The site on this bacterial XRE family transcriptional regulator poses a mixed chemical problem: leucine, valine and proline offer nonpolar surface, but they lie among charged and polar side chains that need water or a hydrogen-bonding partner. The binder is a nanobody, numbered sequentially rather than by an antibody scheme. All structures and binding outcomes here are computed predictions, not experimental measurements.

Target sequence: MHLQSGETLRALMKQRGFSMARMGRYAGVSQSFIHRLCTGEKRSCKPRTAEHIAEALDVPVSLLFVLKESPTRGRNVHGSSTRKGSAA

Starting nanobody: QVQLVESGGGLVQAGGSLRLSCAASGFTYDNYIMHWYRQAPGKEREWVAAIIIGINSLHYADSVKGRFTISRDNAKNTVYLQMNSLKPEDTAVYYCNVQLQAPSGERYSYWGQGTQVTVSA

Each design is compared with the parent, the best sequence up to that point. Residues belong to the nanobody unless assigned to the target.

## Design 1: Ile33Arg and Ser57Leu

Ile33 in CDR1 grazes target Leu12, Arg16 and Val59, and Ser57 in CDR2 grazes target Thr8. With both replaced, the nanobody is expected to be a weaker binder. No reliable pose emerges. Arginine may be unwelcome near target Arg16, but the mutations are not separated.

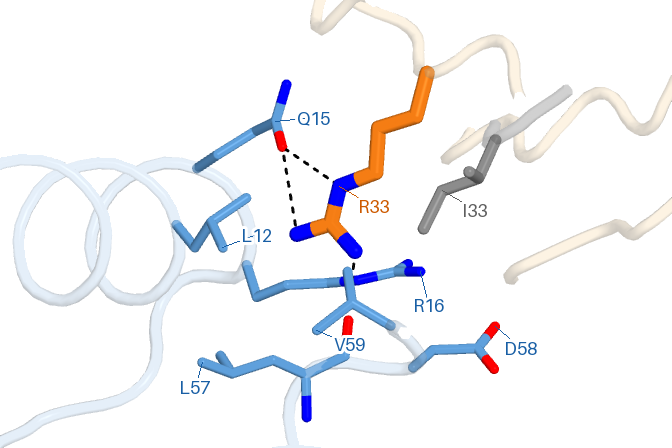
Ile33Arg near target Leu12, Arg16 and Val59, with the old side chain gray, the new one orange and target residues blue. Only one of the repeated predictions is pictured each time, with dashes for its possible hydrogen bonds; the description keeps to bonds found in a majority of the models.

## Design 2: Ile52Trp

Ile52 in CDR2 rests against target Leu12. Tryptophan is expected to make a much weaker binder. The complex cannot be modelled with confidence, plausibly because the indole is too large for this space.

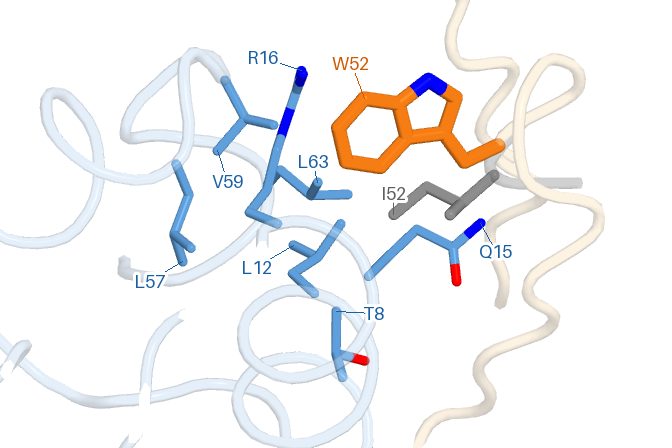
Ile52Trp with target Thr8, Leu12 and Leu63.

## Design 3: His35Ala

His35 in CDR1 lies against target Pro60. A much weaker binder is expected from the alanine mutation. Its placement is uncertain, and removing the ring may leave a gap beside the proline.

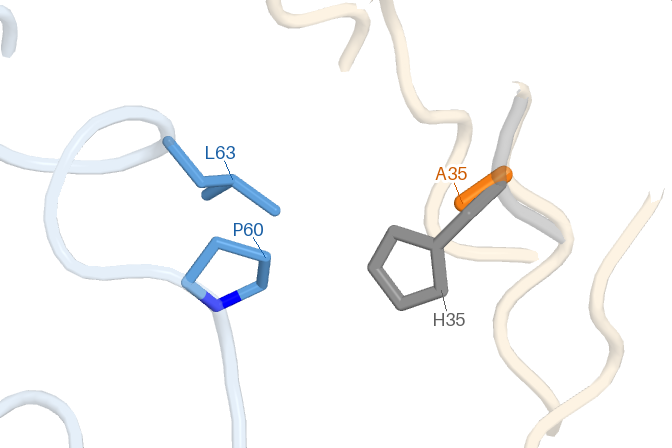
His35Ala near target Pro60 and Leu63, with the variant superposed on the earlier pose.

## Design 4: His59Pro

His59 in CDR2 contacts target Thr8 and Leu63. This design is expected to be a stronger binder and becomes the parent. Pro59 keeps only the Leu63 contact, while framework Tyr37 reaches target Pro60 and Ser57 hydrogen-bonds to target Thr8. Gln99 loses its bond to the side chain of target Asp58. The compact, nonpolar ring may let the surfaces settle together.

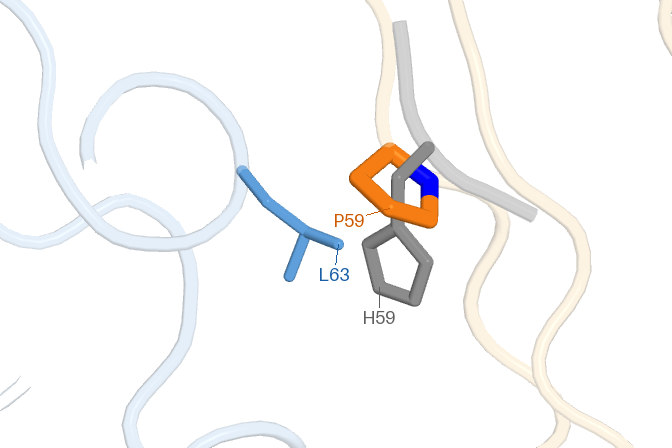
His59Pro beside target Leu63, with the old binder superposed on the new pose.

## Design 5: Gly54Asp

Gly54 in CDR2 has no persistent target contact. Aspartate is expected to give a stronger binder and is carried forward. Asp54 only skims target Glu7, but Ile55 now lies against that glutamate and Asn56 hydrogen-bonds to it through backbone and side chain. Ser57 releases target Thr8. Since two acids should repel, the benefit probably comes indirectly, through loop shape.

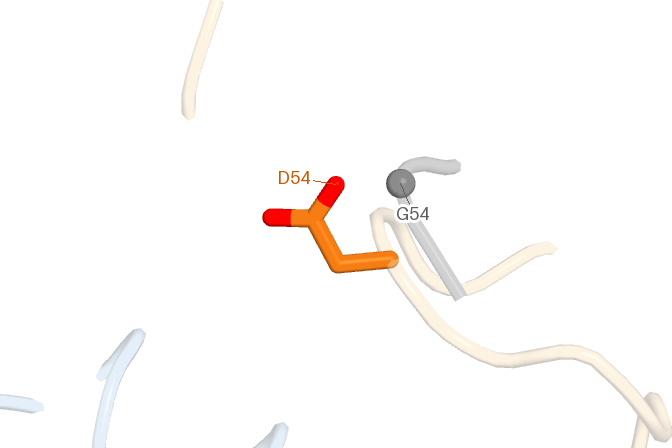
Gly54Asp, with no target residue close enough to draw.

## Design 6: Ile55Met

Ile55 in CDR2 leans on target Glu7. The methionine design is expected to be a weaker binder. Met55 spreads across target Glu7, Thr8 and Ala11, yet Asn56 loses its bonds to that glutamate and Ile52 leaves target Leu63. Branched isoleucine may hold the loop better than a flexible chain.

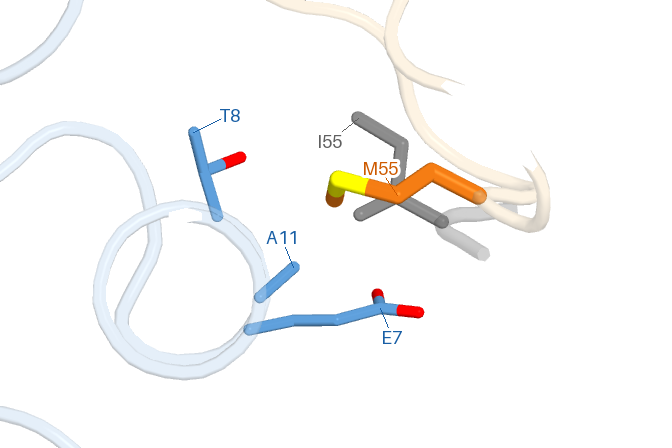
Ile55Met with target Glu7, Thr8 and Ala11.

## Design 7: Asp54Leu

Asp54 makes only glancing contact with target Glu7. With leucine, a much weaker binder is expected. Leu54 brushes target Gln15, and both Ile55 and the Asn56 backbone disengage from target Glu7. This largely exposed position may need a polar group to keep the loop arranged.

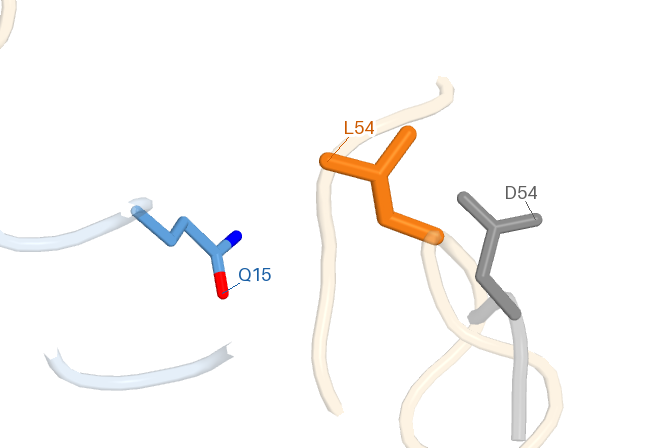
Asp54Leu near target Gln15, with the old binder superposed on the new pose.

## Design 8: Gln99Lys

Gln99 in CDR3 hydrogen-bonds to the backbone of target Asp58. The lysine mutation is expected to yield a weaker binder. Lys99 merely approaches target Arg16 and Asp58, and the salt bridge from Arg107 to that aspartate disappears. Extra positive charge may be poorly tolerated among these arginines.

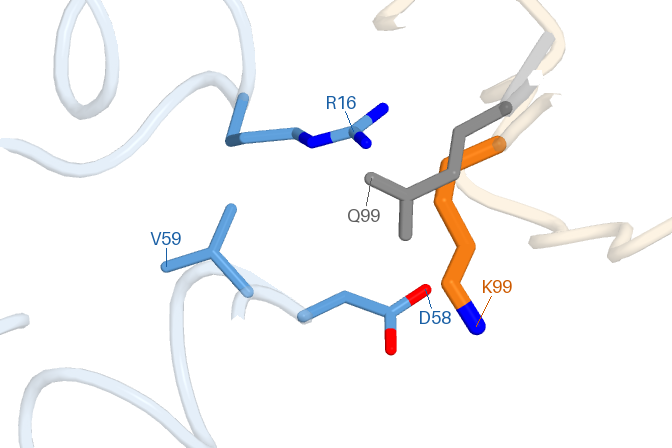
Gln99Lys with target Arg16, Asp58 and Val59.

## Design 9: Ala50Gly and Arg107Asp

Ala50 in CDR2 lightly touches target Leu63. Arg107 in CDR3 forms a salt bridge with target Asp58, although it sits near the like-charged target Arg16. Together the mutations are expected to produce a much weaker binder. No dependable pose is found. Charge reversal beside target Asp58 could be responsible, as could glycine's flexibility.

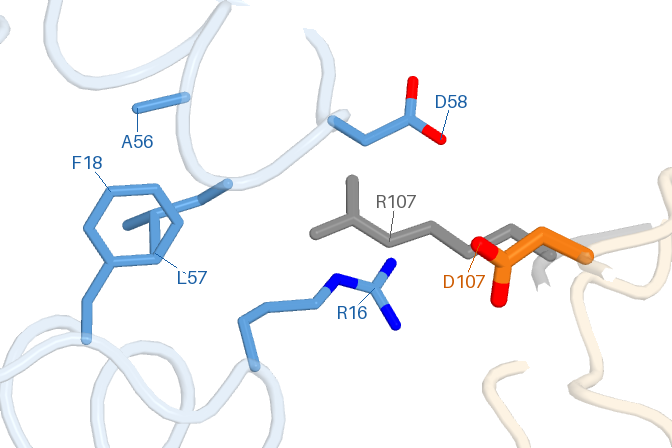
Arg107Asp near target Arg16 and Asp58, with the variant superposed on the earlier pose.

## Design 10: Ser57Tyr

Ser57 sits at the margin of target Glu7 and Thr8. Tyrosine here is expected to make a much weaker binder. It hydrogen-bonds to target Gln4 and covers target Ser5 and Thr8, but Tyr37 leaves target Pro60, and Ile55 and the Asn56 backbone leave target Glu7. The ring apparently gains contacts by displacing more useful ones.

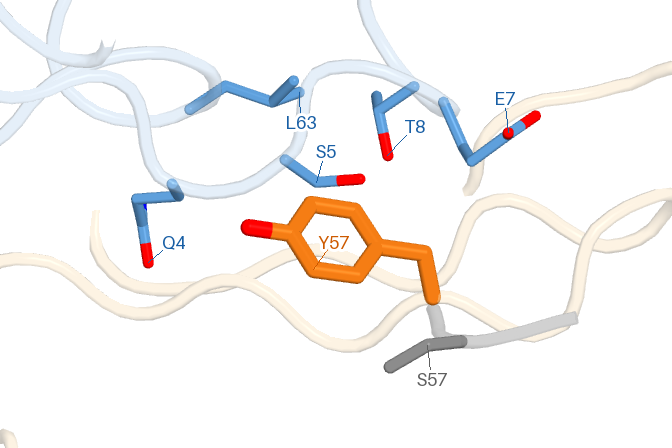
Ser57Tyr with target Gln4, Ser5 and Thr8.

## Design 11: Ile52Leu and Gln101Lys

Ile52 spans target Leu12 and Leu63, while Gln101 in CDR3 grazes target Gln15 and Arg16. The double mutant is expected to be a much weaker binder. Leu52 retains only target Leu12, Lys101 skims target Gln15, and Ile33 loses target Leu12. Either altered branching or added charge near target Arg16 might explain the result.

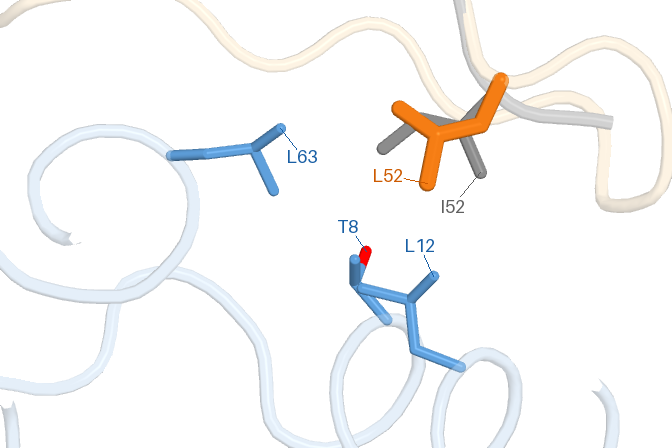
Ile52Leu with target Thr8, Leu12 and Leu63, the old binder superposed on the new pose.

## Design 12: Pro59Tyr

Pro59 sits against target Leu63. Exchanging it for tyrosine is expected to give a much weaker binder. Tyr59 keeps that contact and hydrogen-bonds to target Thr8, but the pose shifts, separating Ile33, Tyr37 and Ile55 from target Leu12, Pro60 and Glu7, respectively. As with histidine, an aromatic ring may be too bulky.

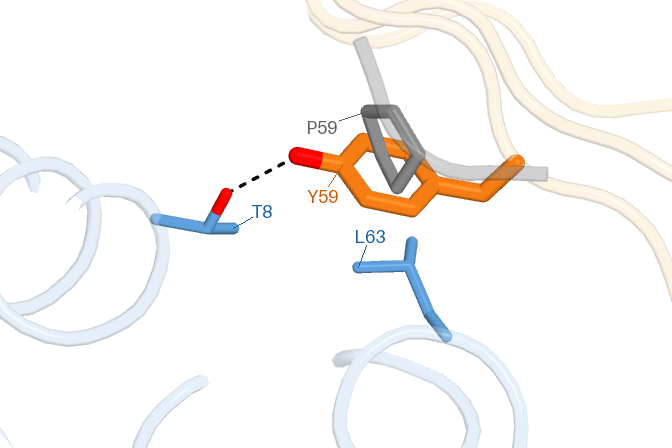
Pro59Tyr with target Thr8 and Leu63.

## Design 13: Ile53Val

Ile53 in CDR2 has slight contact with target Ala11. A weaker binder is expected when it is shortened to valine. The Val53 backbone hydrogen-bonds to target Gln15, and Ile55 moves from target Glu7 to Thr8. These changes do not clearly explain the loss.

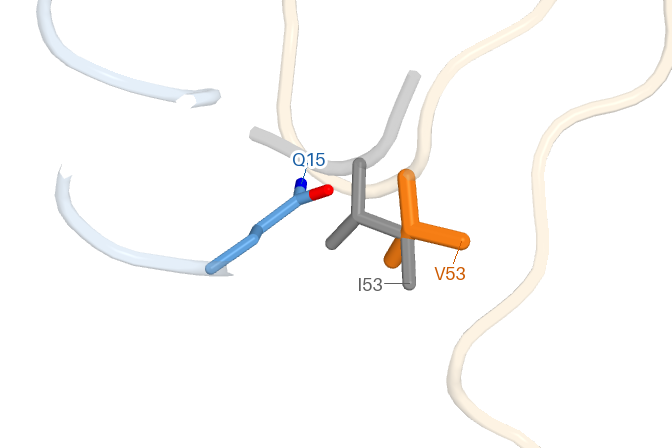
Ile53Val beside target Gln15.

## Design 14: Asn31Leu and Ile55Tyr

Asn31 in CDR1 hydrogen-bonds to the backbone and side chain of target Gln15, and Ile55 contacts target Glu7. This combination is expected to be a much weaker binder. In a shifted pose, Leu31 has no lasting contact, Tyr55 meets target Ala11, and Asn56 releases target Glu7. Both mutations may contribute.

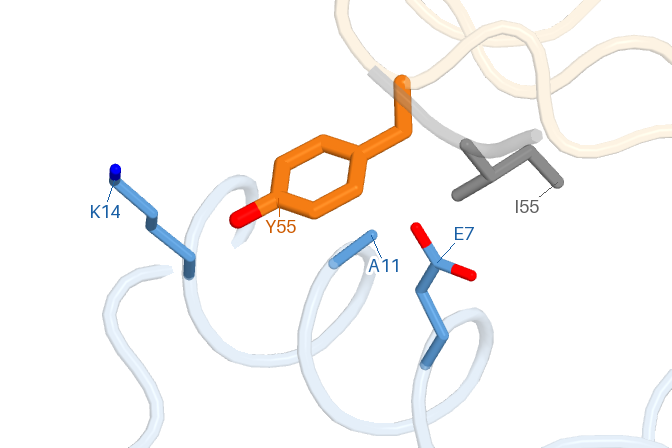
Ile55Tyr with target Glu7, Ala11 and Lys14, the old binder superposed on the new pose.

## Design 15: Ile55Asp and Pro59Val

Ile55 and Pro59 rest on target Glu7 and Leu63, respectively. Mutating both is expected to leave a much weaker binder. The nanobody docks differently, with Asp55 near target Ser62 and Val59 against target Val59, Pro60 and Leu63. Repulsion between Asp55 and target Glu7 is one possible cause, though neither mutation is isolated.

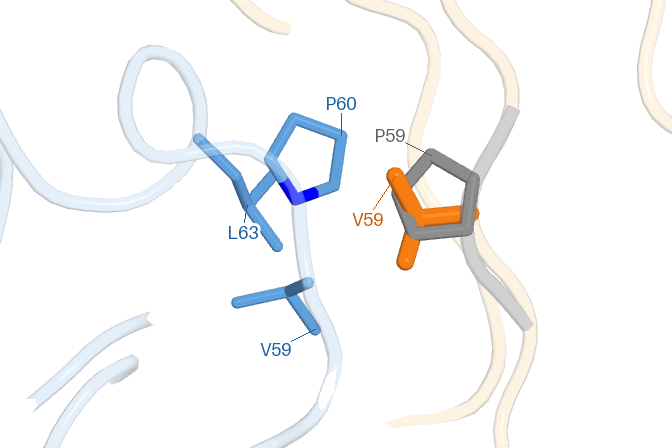
Pro59Val with target Val59, Pro60 and Leu63, the old binder superposed on the new pose.

## Design 16: Asn31Leu

Asn31, the hydrogen-bonding partner of target Gln15, is now replaced alone. The design is expected to be a much weaker binder. Leu31 finds no stable partner, and although Tyr32 settles against target Gln15 and Arg16, contacts with target Leu12 and Glu7 are lost. The amide, whose bonds leucine cannot make, probably anchors CDR1.

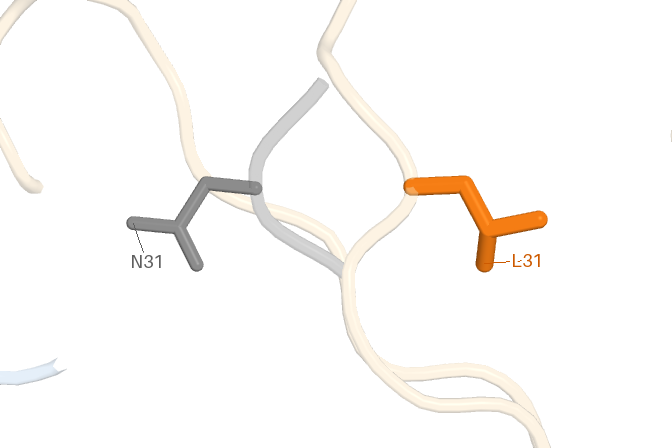
Asn31Leu, with the old binder superposed on the new pose and no target residue close enough to draw.

## Design 17: Tyr32Trp and Ile52Val

Tyr32 in CDR1 bonds through its backbone to target Gln15, and Ile52 touches target Leu12 and Leu63. The pair is expected to make a stronger binder and becomes the parent. Trp32 preserves the backbone bond, Val52 keeps only target Leu12, and Ile55 adds target Thr8. Valine may ease crowding while retaining isoleucine's branching, but tryptophan could equally account for the gain.

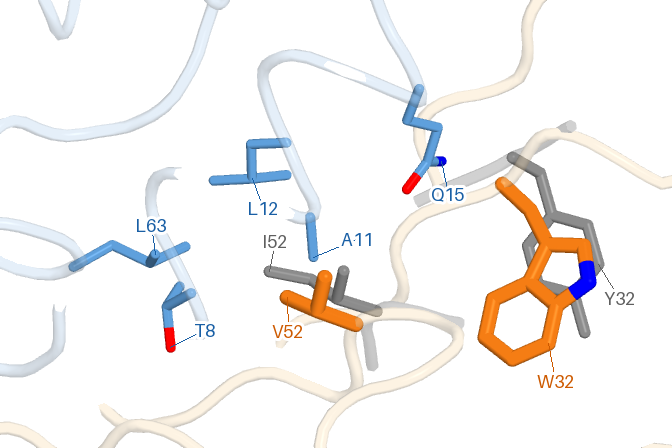
Ile52Val and Tyr32Trp with target Thr8, Leu12, Gln15 and Leu63.

## Design 18: Ile55Tyr

Ile55 now lies across target Glu7 and Thr8. With tyrosine, the nanobody is expected to be a much weaker binder. Tyr55 makes no sustained contact, and the Asn56 backbone loses target Glu7, although Ser57 bonds to target Thr8. The ring seems unable to fit where isoleucine does.

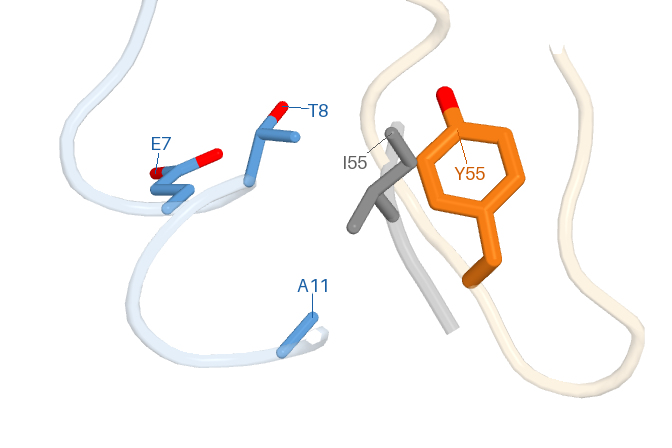
Ile55Tyr with target Glu7, Thr8 and Ala11.

## The resulting interface

Design 17 is the best overall, carrying Tyr32Trp, Ile52Val, Gly54Asp and His59Pro. Its interface is confidently modelled, and it is expected to be a much stronger binder than the starting nanobody.

Final nanobody: QVQLVESGGGLVQAGGSLRLSCAASGFTYDNWIMHWYRQAPGKEREWVAAIVIDINSLPYADSVKGRFTISRDNAKNTVYLQMNSLKPEDTAVYYCNVQLQAPSGERYSYWGQGTQVTVSA

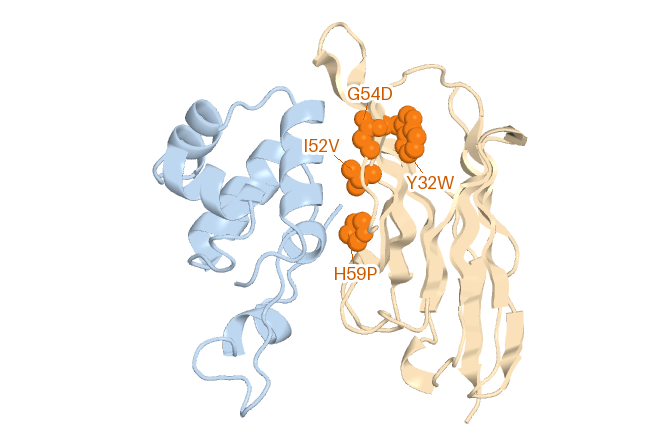
The final complex, with the target pale blue, the binder pale orange and side chains that differ from the start as orange spheres.

The predictions favor compact nonpolar side chains over the target's leucines: Ile33 and a branched valine or isoleucine at position 52 against Leu12, and Pro59 against Leu63. Framework Tyr37 and Trp47 cover target Pro60, with His35 best retained nearby. Around this patch, they favor amides: Asn31 for target Gln15, Asn56 for target Glu7 and Gln99 for the backbone of target Asp58. Asp54 and Ile55 appear to support the CDR2 arrangement at target Glu7, while framework Lys65 and Asp62 pair with target Gln4 and Lys68.

The predictions disfavor large aromatics at positions 52, 55, 57 and 59, leucine at 31 or 54, and lysine at 99. New contacts tend not to pay when they cost the hydrogen bonds to target Glu7 or Gln15.